The target was a bacterial 1,4-alpha-glucan branching enzyme.

Target sequence: MTASHTRTAEGKAHTTTDHEVIRDWAEERGGHPATVKATEEDGHAGILRIDFAPKDEGLDEISWDEFFRKFDESELAFLYQDETSDGKPSRFHKFVRRSSAG

Starting antibody Fv, numbered sequentially along each chain: VH: EVQLVQSGAEVKKPGASVKVSCKASGYTFTSYAMHWVRQAPGQGLEWIGGISVGYGEAKYRRKFQGRVTMTADTSTSTVYMELSSLRSEDTAVYYCTRDTVLWFDYFFKYWGQGTLVTVSS VL: DVQVTQSPSSLSASVGDRVTITCRSSQSNSDSYVESYISWYLHKPGKAPQLLIYGNSNRASGVPDRFSGSGSGTDFTLTISSLQPEDFATYYCLQLYGFTWTFGQGTKVEIK

Computed backbone of the complex, before any changes:
Amino acid sequence: MTASHTRTAEGKAHTTTDHEVIRDWAEERGGHPATVKATEEDGHAGILRIDFAPKDEGLDEISWDEFFRKFDESELAFLYQDETSDGKPSRFHKFVRRSSAG
Amino acid sequence: EVQLVQSGAEVKKPGASVKVSCKASGYTFTSYAMHWVRQAPGQGLEWIGGISVGYGEAKYRRKFQGRVTMTADTSTSTVYMELSSLRSEDTAVYYCTRDTVLWFDYFFKYWGQGTLVTVSS
Amino acid sequence: DVQVTQSPSSLSASVGDRVTITCRSSQSNSDSYVESYISWYLHKPGKAPQLLIYGNSNRASGVPDRFSGSGSGTDFTLTISSLQPEDFATYYCLQLYGFTWTFGQGTKVEIK
Repeated sequence: MTASHTRTAEGKAHTTTDHEVIRDWAEERGGHPATVKATEEDGHAGILRIDFAPKDEGLDEISWDEFFRKFDESELAFLYQDETSDGKPSRFHKFVRRSSAG
Repeated sequence: EVQLVQSGAEVKKPGASVKVSCKASGYTFTSYAMHWVRQAPGQGLEWIGGISVGYGEAKYRRKFQGRVTMTADTSTSTVYMELSSLRSEDTAVYYCTRDTVLWFDYFFKYWGQGTLVTVSS
Repeated sequence: DVQVTQSPSSLSASVGDRVTITCRSSQSNSDSYVESYISWYLHKPGKAPQLLIYGNSNRASGVPDRFSGSGSGTDFTLTISSLQPEDFATYYCLQLYGFTWTFGQGTKVEIK
């Protein structure tokens, strides 16, 4: 898997598929890999989350291995922001589809 | 089931502020973002901004930057939108809507009933 | 800011007609992992918007199969294969790009 950092039209937002970049970004902000319980089906993790808050009863914490397996299987990319407008660590992120380059 | 219940209609003078509330129920409040959308009479829908409820981070459309503040109170499962320096063109119905995701697709499925804000001299 | 333009702004049609509404985004940024995500909404006065299509082409639960969405990149289409009386409304596309959401200006579908 090749690392990719891409600046979006929103300036400081970036995209990546690099597992280590995603894990480091999350852990530096106190985030843990998770899935939304209600979206799990037939042995598949459902909607992926990074859980930053005190434990959320609607989420199942999963391993990074499970998280990245689902991430890759579902052909996701990670859109994220490093800092808020006032320079503090930002927790803005979204999972987006890996687009065909064309 | 998922319900979003908004505060009642407001009448304001130019230059004032308005604070509209949106009380959520039927889901884990901190797991989803809440967004605000308005429609002025005879106009289209307009996204104002959204707040990541669990983290308290907000992002606003550039047009509203400096005039809008979104906050959340997790103890009451309520999101607030405050719009300041009101002008007549801010007269609109204001909706809250929950960020809804199915797998990797993001959309607005659940909406509040709307709050009419009228700004008149 | 991303701009989203719907075409046409309004149209007149009869029950049974095929209706096509297009949505074009000004954003053509070359971020290979970021795609425009389009959803389509039906809106009638006095009611909250109703989701029709999400993720460019997926019909929302309970939405009749006469509604379909297609497109990618900057150009997207909502098609109503056979217009029904309840379909006279204003339609909006909504684009998610990065962390921001942008509605098209709307397309009013009126009875001829």

All structures and binding outcomes were predicted by computation, and none was measured.

## Design 1

The heavy-chain p.Phe104Tyr variant gained greatly in predicted affinity over the starting Fv. In CDR-H3, Phe104 had rested against target Ser74 and Leu76. Tyr104 lay against target Ile47, Leu76 and Phe95 and hydrogen-bonded to the Leu48 backbone, while the backbone of heavy-chain Trp103 gained a bond to target Arg97. The added hydroxyl probably anchored the ring in a hydrophobic site that also offered a polar partner. This design became the baseline.

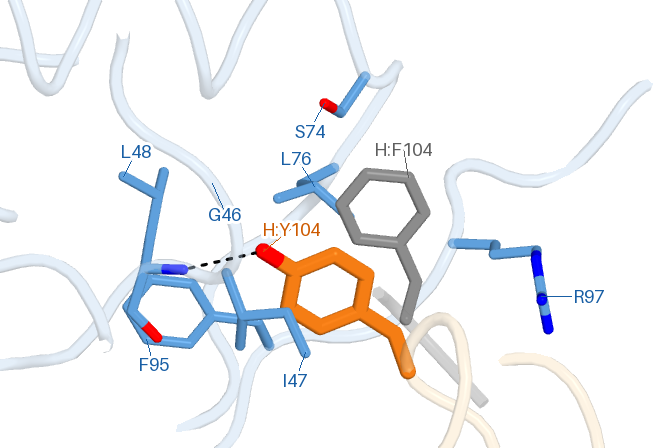
Heavy-chain p.Phe104Tyr is shown with the old side chain in gray, the new one in orange and target residues, including Ile47, Leu48, Leu76 and Phe95, in blue. Each close-up shows one of several predicted models, with close polar atoms joined by dashes; some don't hold up in repeat predictions, and the text doesn't count them.

## Design 2

Computed scoring of heavy-chain p.Glu57Thr/p.Tyr104Phe with light-chain p.Val34Gly placed it far below the baseline. No reliable pose emerged, so only the old contacts offered clues. Glu57 in CDR-H2 had hydrogen-bonded to target Ser90 and the Arg91 backbone, Tyr104 had bonded to target Leu48, and Val34 in CDR-L1 had touched target Thr15. Removing the carboxylate, the hydroxyl or the valine side chain could each have contributed.

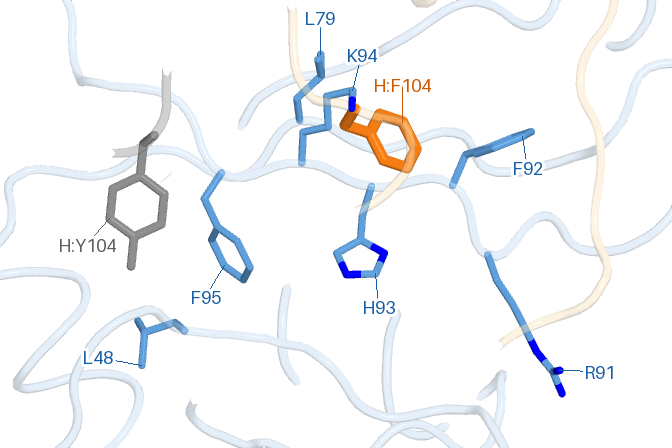
Heavy-chain p.Tyr104Phe is overlaid on the baseline pose near target Leu48 and Phe95.

## Design 3

Heavy-chain p.Asp105Arg gave a much worse predicted binder than the baseline. Asp105 in CDR-H3 had formed a salt bridge with target Arg97. The variant could not be placed with confidence, but reversing the charge probably turned that attraction into repulsion.

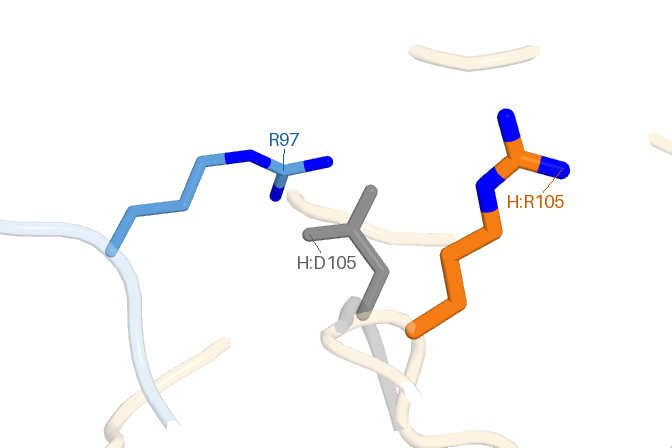
Heavy-chain p.Asp105Arg is overlaid on the baseline pose beside target Arg97.

## Design 4

The heavy-chain p.Asp99Glu variant was expected to gain affinity for the target. Both acids formed a salt bridge from CDR-H3 to target Lys94. Elsewhere, heavy-chain Ser52 newly met target Phe92, light-chain Val34 met target Val96, and light-chain Glu35 paired its backbone with that of target Arg97. The extra methylene may have preserved the bridge while letting neighbouring loops settle. The edit was carried into the new baseline.

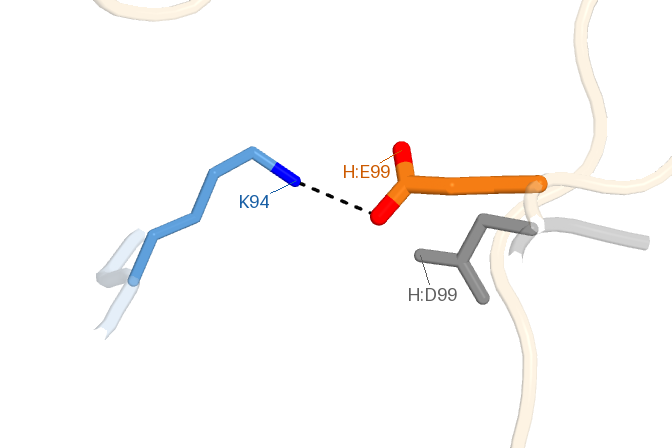
Heavy-chain p.Asp99Glu is shown with target Lys94.

## Design 5

For the light-chain p.Leu96Asp variant, the modelled strength of binding shrank. Leu96 in CDR-L3 had lain against target Lys94. Asp96 formed a salt bridge with that lysine, but the bridge from heavy-chain Glu99 disappeared, as did a hydrogen bond from light-chain Tyr37 to target Arg97. New bonds from light-chain Glu35 to target Ser100 did not compensate. The second acid apparently competed for an already paired charge while giving up nonpolar contact.

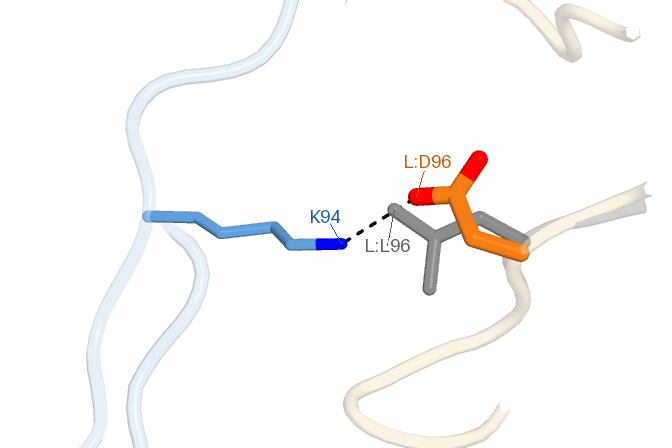
Light-chain p.Leu96Asp is shown with target Lys94.

## Design 6

Predicted affinity for heavy-chain p.Tyr55Ser was essentially unaltered. Tyr55 in CDR-H2 had contacted target Phe52 and Arg91, whereas serine reached only Arg91. Light-chain Tyr33 meanwhile gained hydrogen bonds to the backbone of target Thr15 and Thr16. Either the lost ring contributed little or these bonds offset its removal. The baseline was retained.

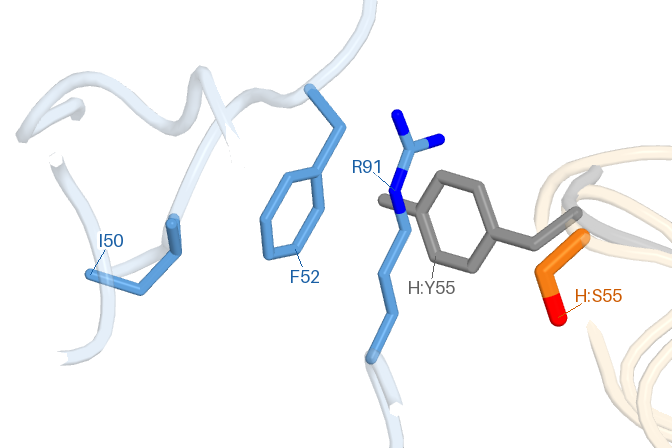
Heavy-chain p.Tyr55Ser is shown with target Ile50, Phe52 and Arg91.

## Design 7

The heavy-chain p.Tyr55Met/p.Tyr104Ile/p.Tyr106Ala variant lost a great deal of predicted affinity. Met55 kept target Arg91 but not Phe52. Ile104 lay against target Phe95, Val96 and Arg97, without the bond to Leu48. Tyr106 had flanked target Lys94 and hydrogen-bonded to the Phe95 backbone, whereas alanine made no lasting contact. The pose shifted, and heavy-chain Asp105 lost its salt bridge. Removing both CDR-H3 tyrosines was a plausible cause, although no edit was isolated.

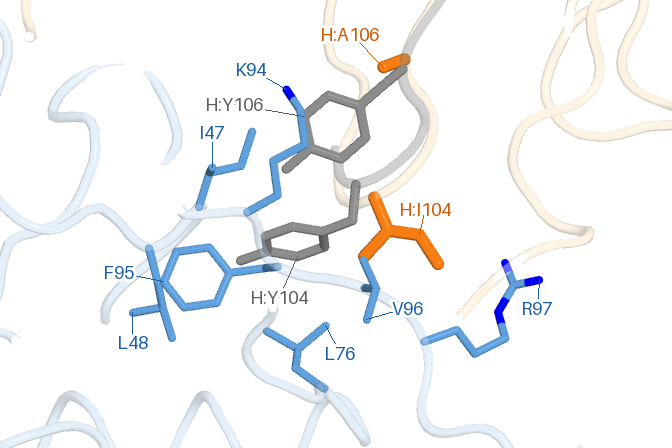
Heavy-chain p.Tyr104Ile/p.Tyr106Ala is shown with target Ile47, Leu48, Leu76 and Lys94 to Arg97.

## Design 8

Computed scoring of heavy-chain p.Trp103Phe with light-chain p.Tyr33Gln/p.Tyr37Phe placed it above the baseline. In CDR-H3, Trp103 had leaned on target Ile47. The smaller Phe103 sat against target Gly43, and its backbone hydrogen-bonded to the Gly43 backbone and to Arg97. In CDR-L1, Gln33 gave up contact with target Thr15 but kept the backbone pairing with Ser99, and Phe37 stayed against target Arg97 without the former hydrogen bond.

Heavy-chain Thr28 and Tyr32 also gained hydrogen bonds to target Glu40, and Tyr32 met target His44. Closer engagement of this target loop may have outweighed the light-chain losses, though no single edit could be credited. All three entered the new baseline.

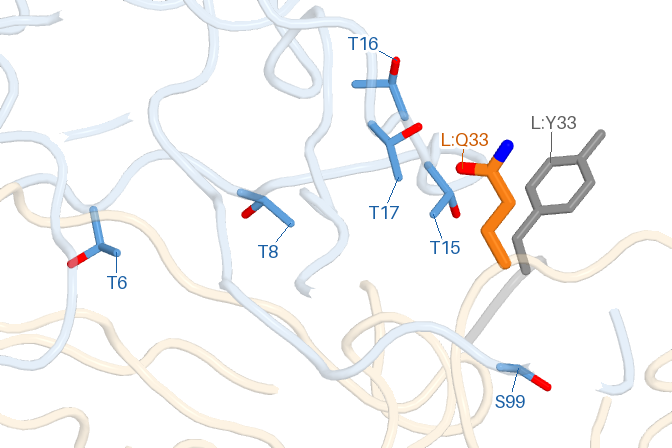
Light-chain p.Tyr33Gln is shown with target Thr15, Thr16, Thr17 and Ser99.

## Design 9

Heavy-chain p.Leu102Arg yielded a far worse binder than the baseline in the prediction. Leu102 in CDR-H3 had fitted against target Gly43, and the variant had no dependable pose. Despite the acidic target residues nearby, a long, charged side chain may have been hard to accommodate so close to the loop backbone.

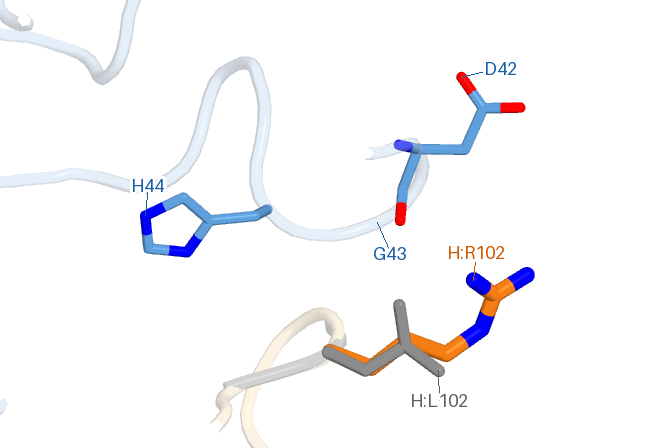
Heavy-chain p.Leu102Arg is overlaid on the baseline pose beside target Asp42, Gly43 and His44.

## Design 10

The light-chain p.Ser30Glu variant was expected to keep roughly the affinity of the baseline. Neither residue at this CDR-L1 position made a persistent target contact, which probably explained the tolerance for a new charge. Heavy-chain Ile51, Gly56 and Ala58 lost contacts with target Thr6 and Arg7 at no evident cost. The edit was not carried forward.

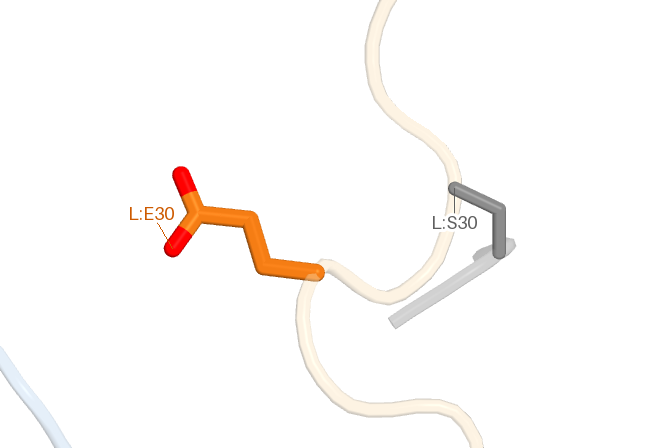
Light-chain p.Ser30Glu is shown with the baseline overlaid on the new pose and no target residue near enough to draw.

## Design 11

For heavy-chain p.Ile51Leu/p.Tyr104Lys with light-chain p.Glu35Lys, the computed strength of binding shrank sharply. Leu51 in CDR-H2 lost the contact with target Thr6. Lys104 bonded to the backbone of target Ser74 instead of Leu48, and exchanged target Ile47 and Phe95 for Val96 and Arg97. Lys35 in CDR-L1 still touched target Ser99 but no longer paired with the Arg97 backbone. The pose shifted, and the CDR-H1 bonds to target Glu40 were lost. Two added positive charges near target Arg97, along with the missing ring, probably suited this surface poorly.

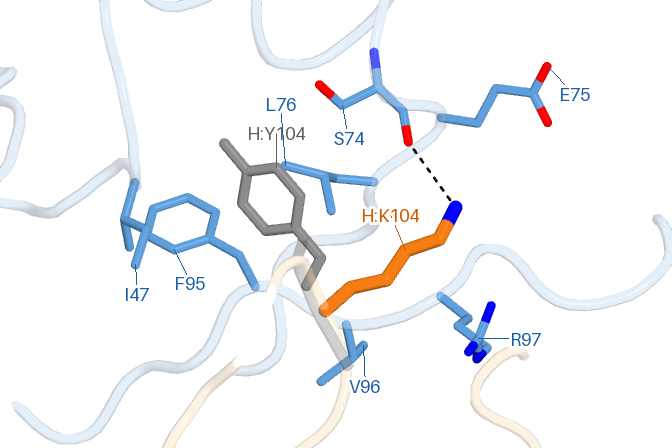
Heavy-chain p.Tyr104Lys is shown with target Ile47, Ser74, Leu76 and Phe95 to Arg97.

## Design 12

Predicted affinity for heavy-chain p.Tyr32Asn/p.Glu57Asp/p.Tyr110Phe was compromised relative to the baseline. Tyr32 in CDR-H1 had hydrogen-bonded to target Glu40 and His44, and the shorter asparagine held neither. Asp57 preserved the glutamate's contacts with target Thr84, Ser90, Arg91 and Phe92, while Phe110 in CDR-H3 lost only a glancing contact with target Glu41. The local changes pointed most towards the loss of Tyr32, but the pose also shifted and the edits were not tested separately.

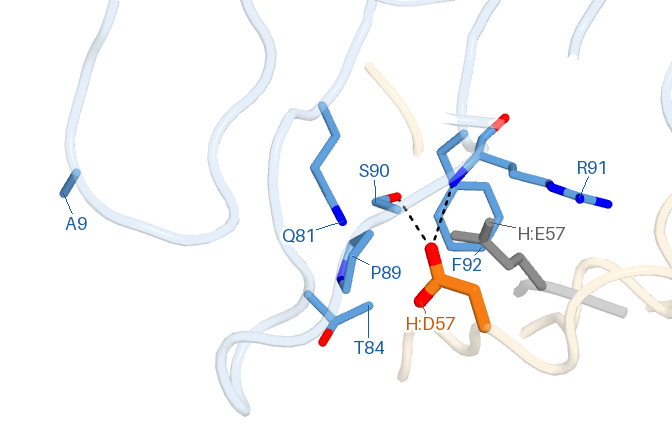
Heavy-chain p.Glu57Asp is shown with target Thr84, Ser90, Arg91 and Phe92.

## Design 13

The variant combining heavy-chain p.Gly56Arg/p.Tyr106Asn with light-chain p.Gln33Asn lost predicted affinity. Arg56 in CDR-H2 and Asn33 in CDR-L1 retained their backbone bonds to target Arg7 and Ser99, respectively. Asn106, however, only grazed target Lys94 and lacked the bond to Phe95. Heavy-chain Arg98 gained a salt bridge with target Asp42, while CDR-H1 lost contacts with target Glu40 and His44. Asparagine may have been too short to replace the tyrosine, although the other edits could have contributed.

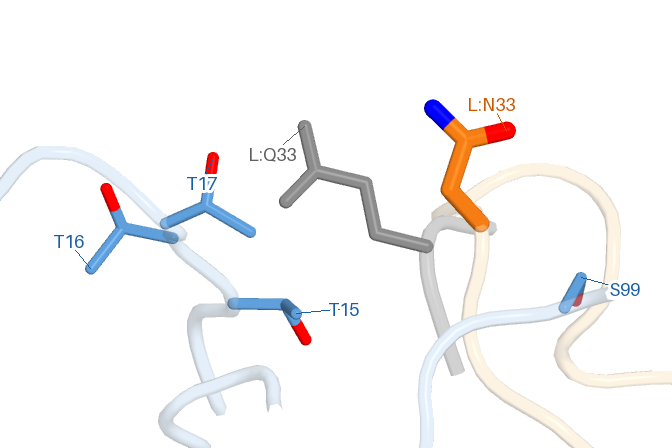
Light-chain p.Gln33Asn is shown with target Thr15, Thr16, Thr17 and Ser99.

## Design 14

Computed scoring of heavy-chain p.Ser31Val with light-chain p.Val34Gln/p.Gly98Val placed it about level with the baseline. In CDR-H1, Val31 exchanged a hydrogen bond to target Asp56 for nonpolar contact with target Val36, Gly58 and Leu59. Gln34 kept target Val96 and met Leu79 in place of Thr15, and Val98 in CDR-L3, like the glycine, only brushed the target. In the shifted pose, light-chain Glu35 gained a salt bridge with target Arg97, and CDR-H1 lost its bonds to target Glu40. Gains and losses seemed to cancel, and the baseline stood.

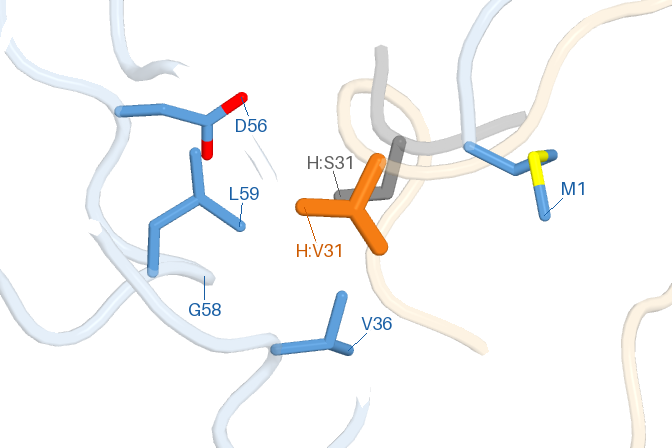
Heavy-chain p.Ser31Val is shown with target Val36, Asp56, Gly58 and Leu59.

## Design 15

Heavy-chain p.Ile51Thr/p.Tyr104Phe with light-chain p.Glu35Asn made a worse predicted binder than the baseline. Phe104 still lay against target Ile47, Leu76 and Phe95 but had no hydroxyl to bond with Leu48. Thr51 lost target Thr6, while Asn35 held target Arg97 but not Ser99. Heavy-chain bonds to target Glu40 and from Gly56 to target Arg7 also disappeared. The result agreed with the value of the hydroxyl in design 1, without isolating it.

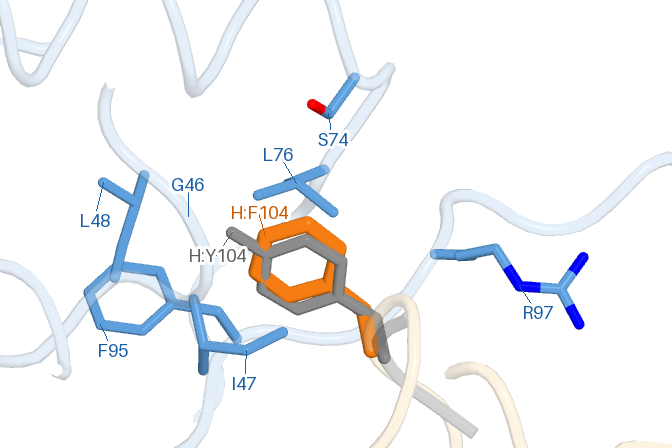
Heavy-chain p.Tyr104Phe is shown with target Ile47, Leu48, Leu76 and Phe95.

## Design 16

The light-chain p.Phe99Asn variant was expected to lose much of the baseline's affinity. Phe99 in CDR-L3 had nestled among target Ala13, Leu79, Tyr80, Gln81, Phe92, His93 and Lys94. The variant adopted a different pose, in which Asn99 merely skimmed target Arg97. A small polar amide probably could not fill the pocket that the ring had occupied.

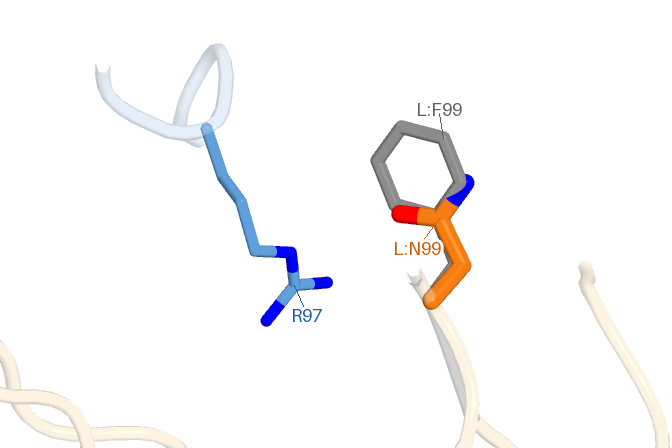
Light-chain p.Phe99Asn is shown near target Arg97, with the baseline overlaid on the new pose.

## Final design and target preferences

Design 8 was the best overall, with predicted binding far above that of the starting Fv. It carried heavy-chain p.Asp99Glu/p.Trp103Phe/p.Phe104Tyr and light-chain p.Tyr33Gln/p.Tyr37Phe, and its interface was modelled with confidence.

Final sequence: VH: EVQLVQSGAEVKKPGASVKVSCKASGYTFTSYAMHWVRQAPGQGLEWIGGISVGYGEAKYRRKFQGRVTMTADTSTSTVYMELSSLRSEDTAVYYCTRETVLFYDYFFKYWGQGTLVTVSS VL: DVQVTQSPSSLSASVGDRVTITCRSSQSNSDSQVESFISWYLHKPGKAPQLLIYGNSNRASGVPDRFSGSGSGTDFTLTISSLQPEDFATYYCLQLYGFTWTFGQGTKVEIK

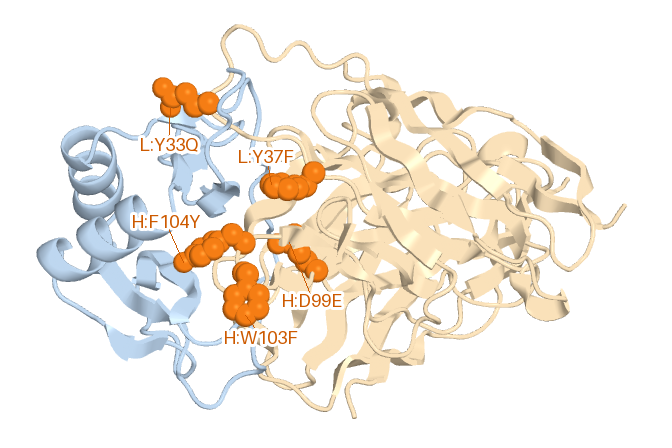
The final complex is shown with the target in pale blue, the binder in pale orange and the side chains that differ from the start as orange spheres.

The predictions favored aromatic anchors around the target strand from His93 to Arg97. Heavy-chain position 104 did best as tyrosine, combining hydrophobic contact with a bond to the target Leu48 backbone, and light-chain position 99 favored a pocket-filling phenylalanine. The strand's basic residues were best met by acids, with heavy-chain Glu99 facing target Lys94 and heavy-chain Asp105 facing target Arg97. Leucine was preferred to the charged alternatives tried at heavy-chain 102 and light-chain 96. Support for heavy-chain Tyr32, Phe103, Tyr106 and an acid at 57 came only from combined edits and was less certain.

Heavy-chain positions 31 and 55 and light-chain position 30 tolerated the edits in designs 14, 6 and 10. The predictions disfavored positive charge near target Arg97, arginine against target Gly43, a second acid competing for target Lys94, and removal of the aromatic anchors or of the heavy-chain Tyr104 hydroxyl.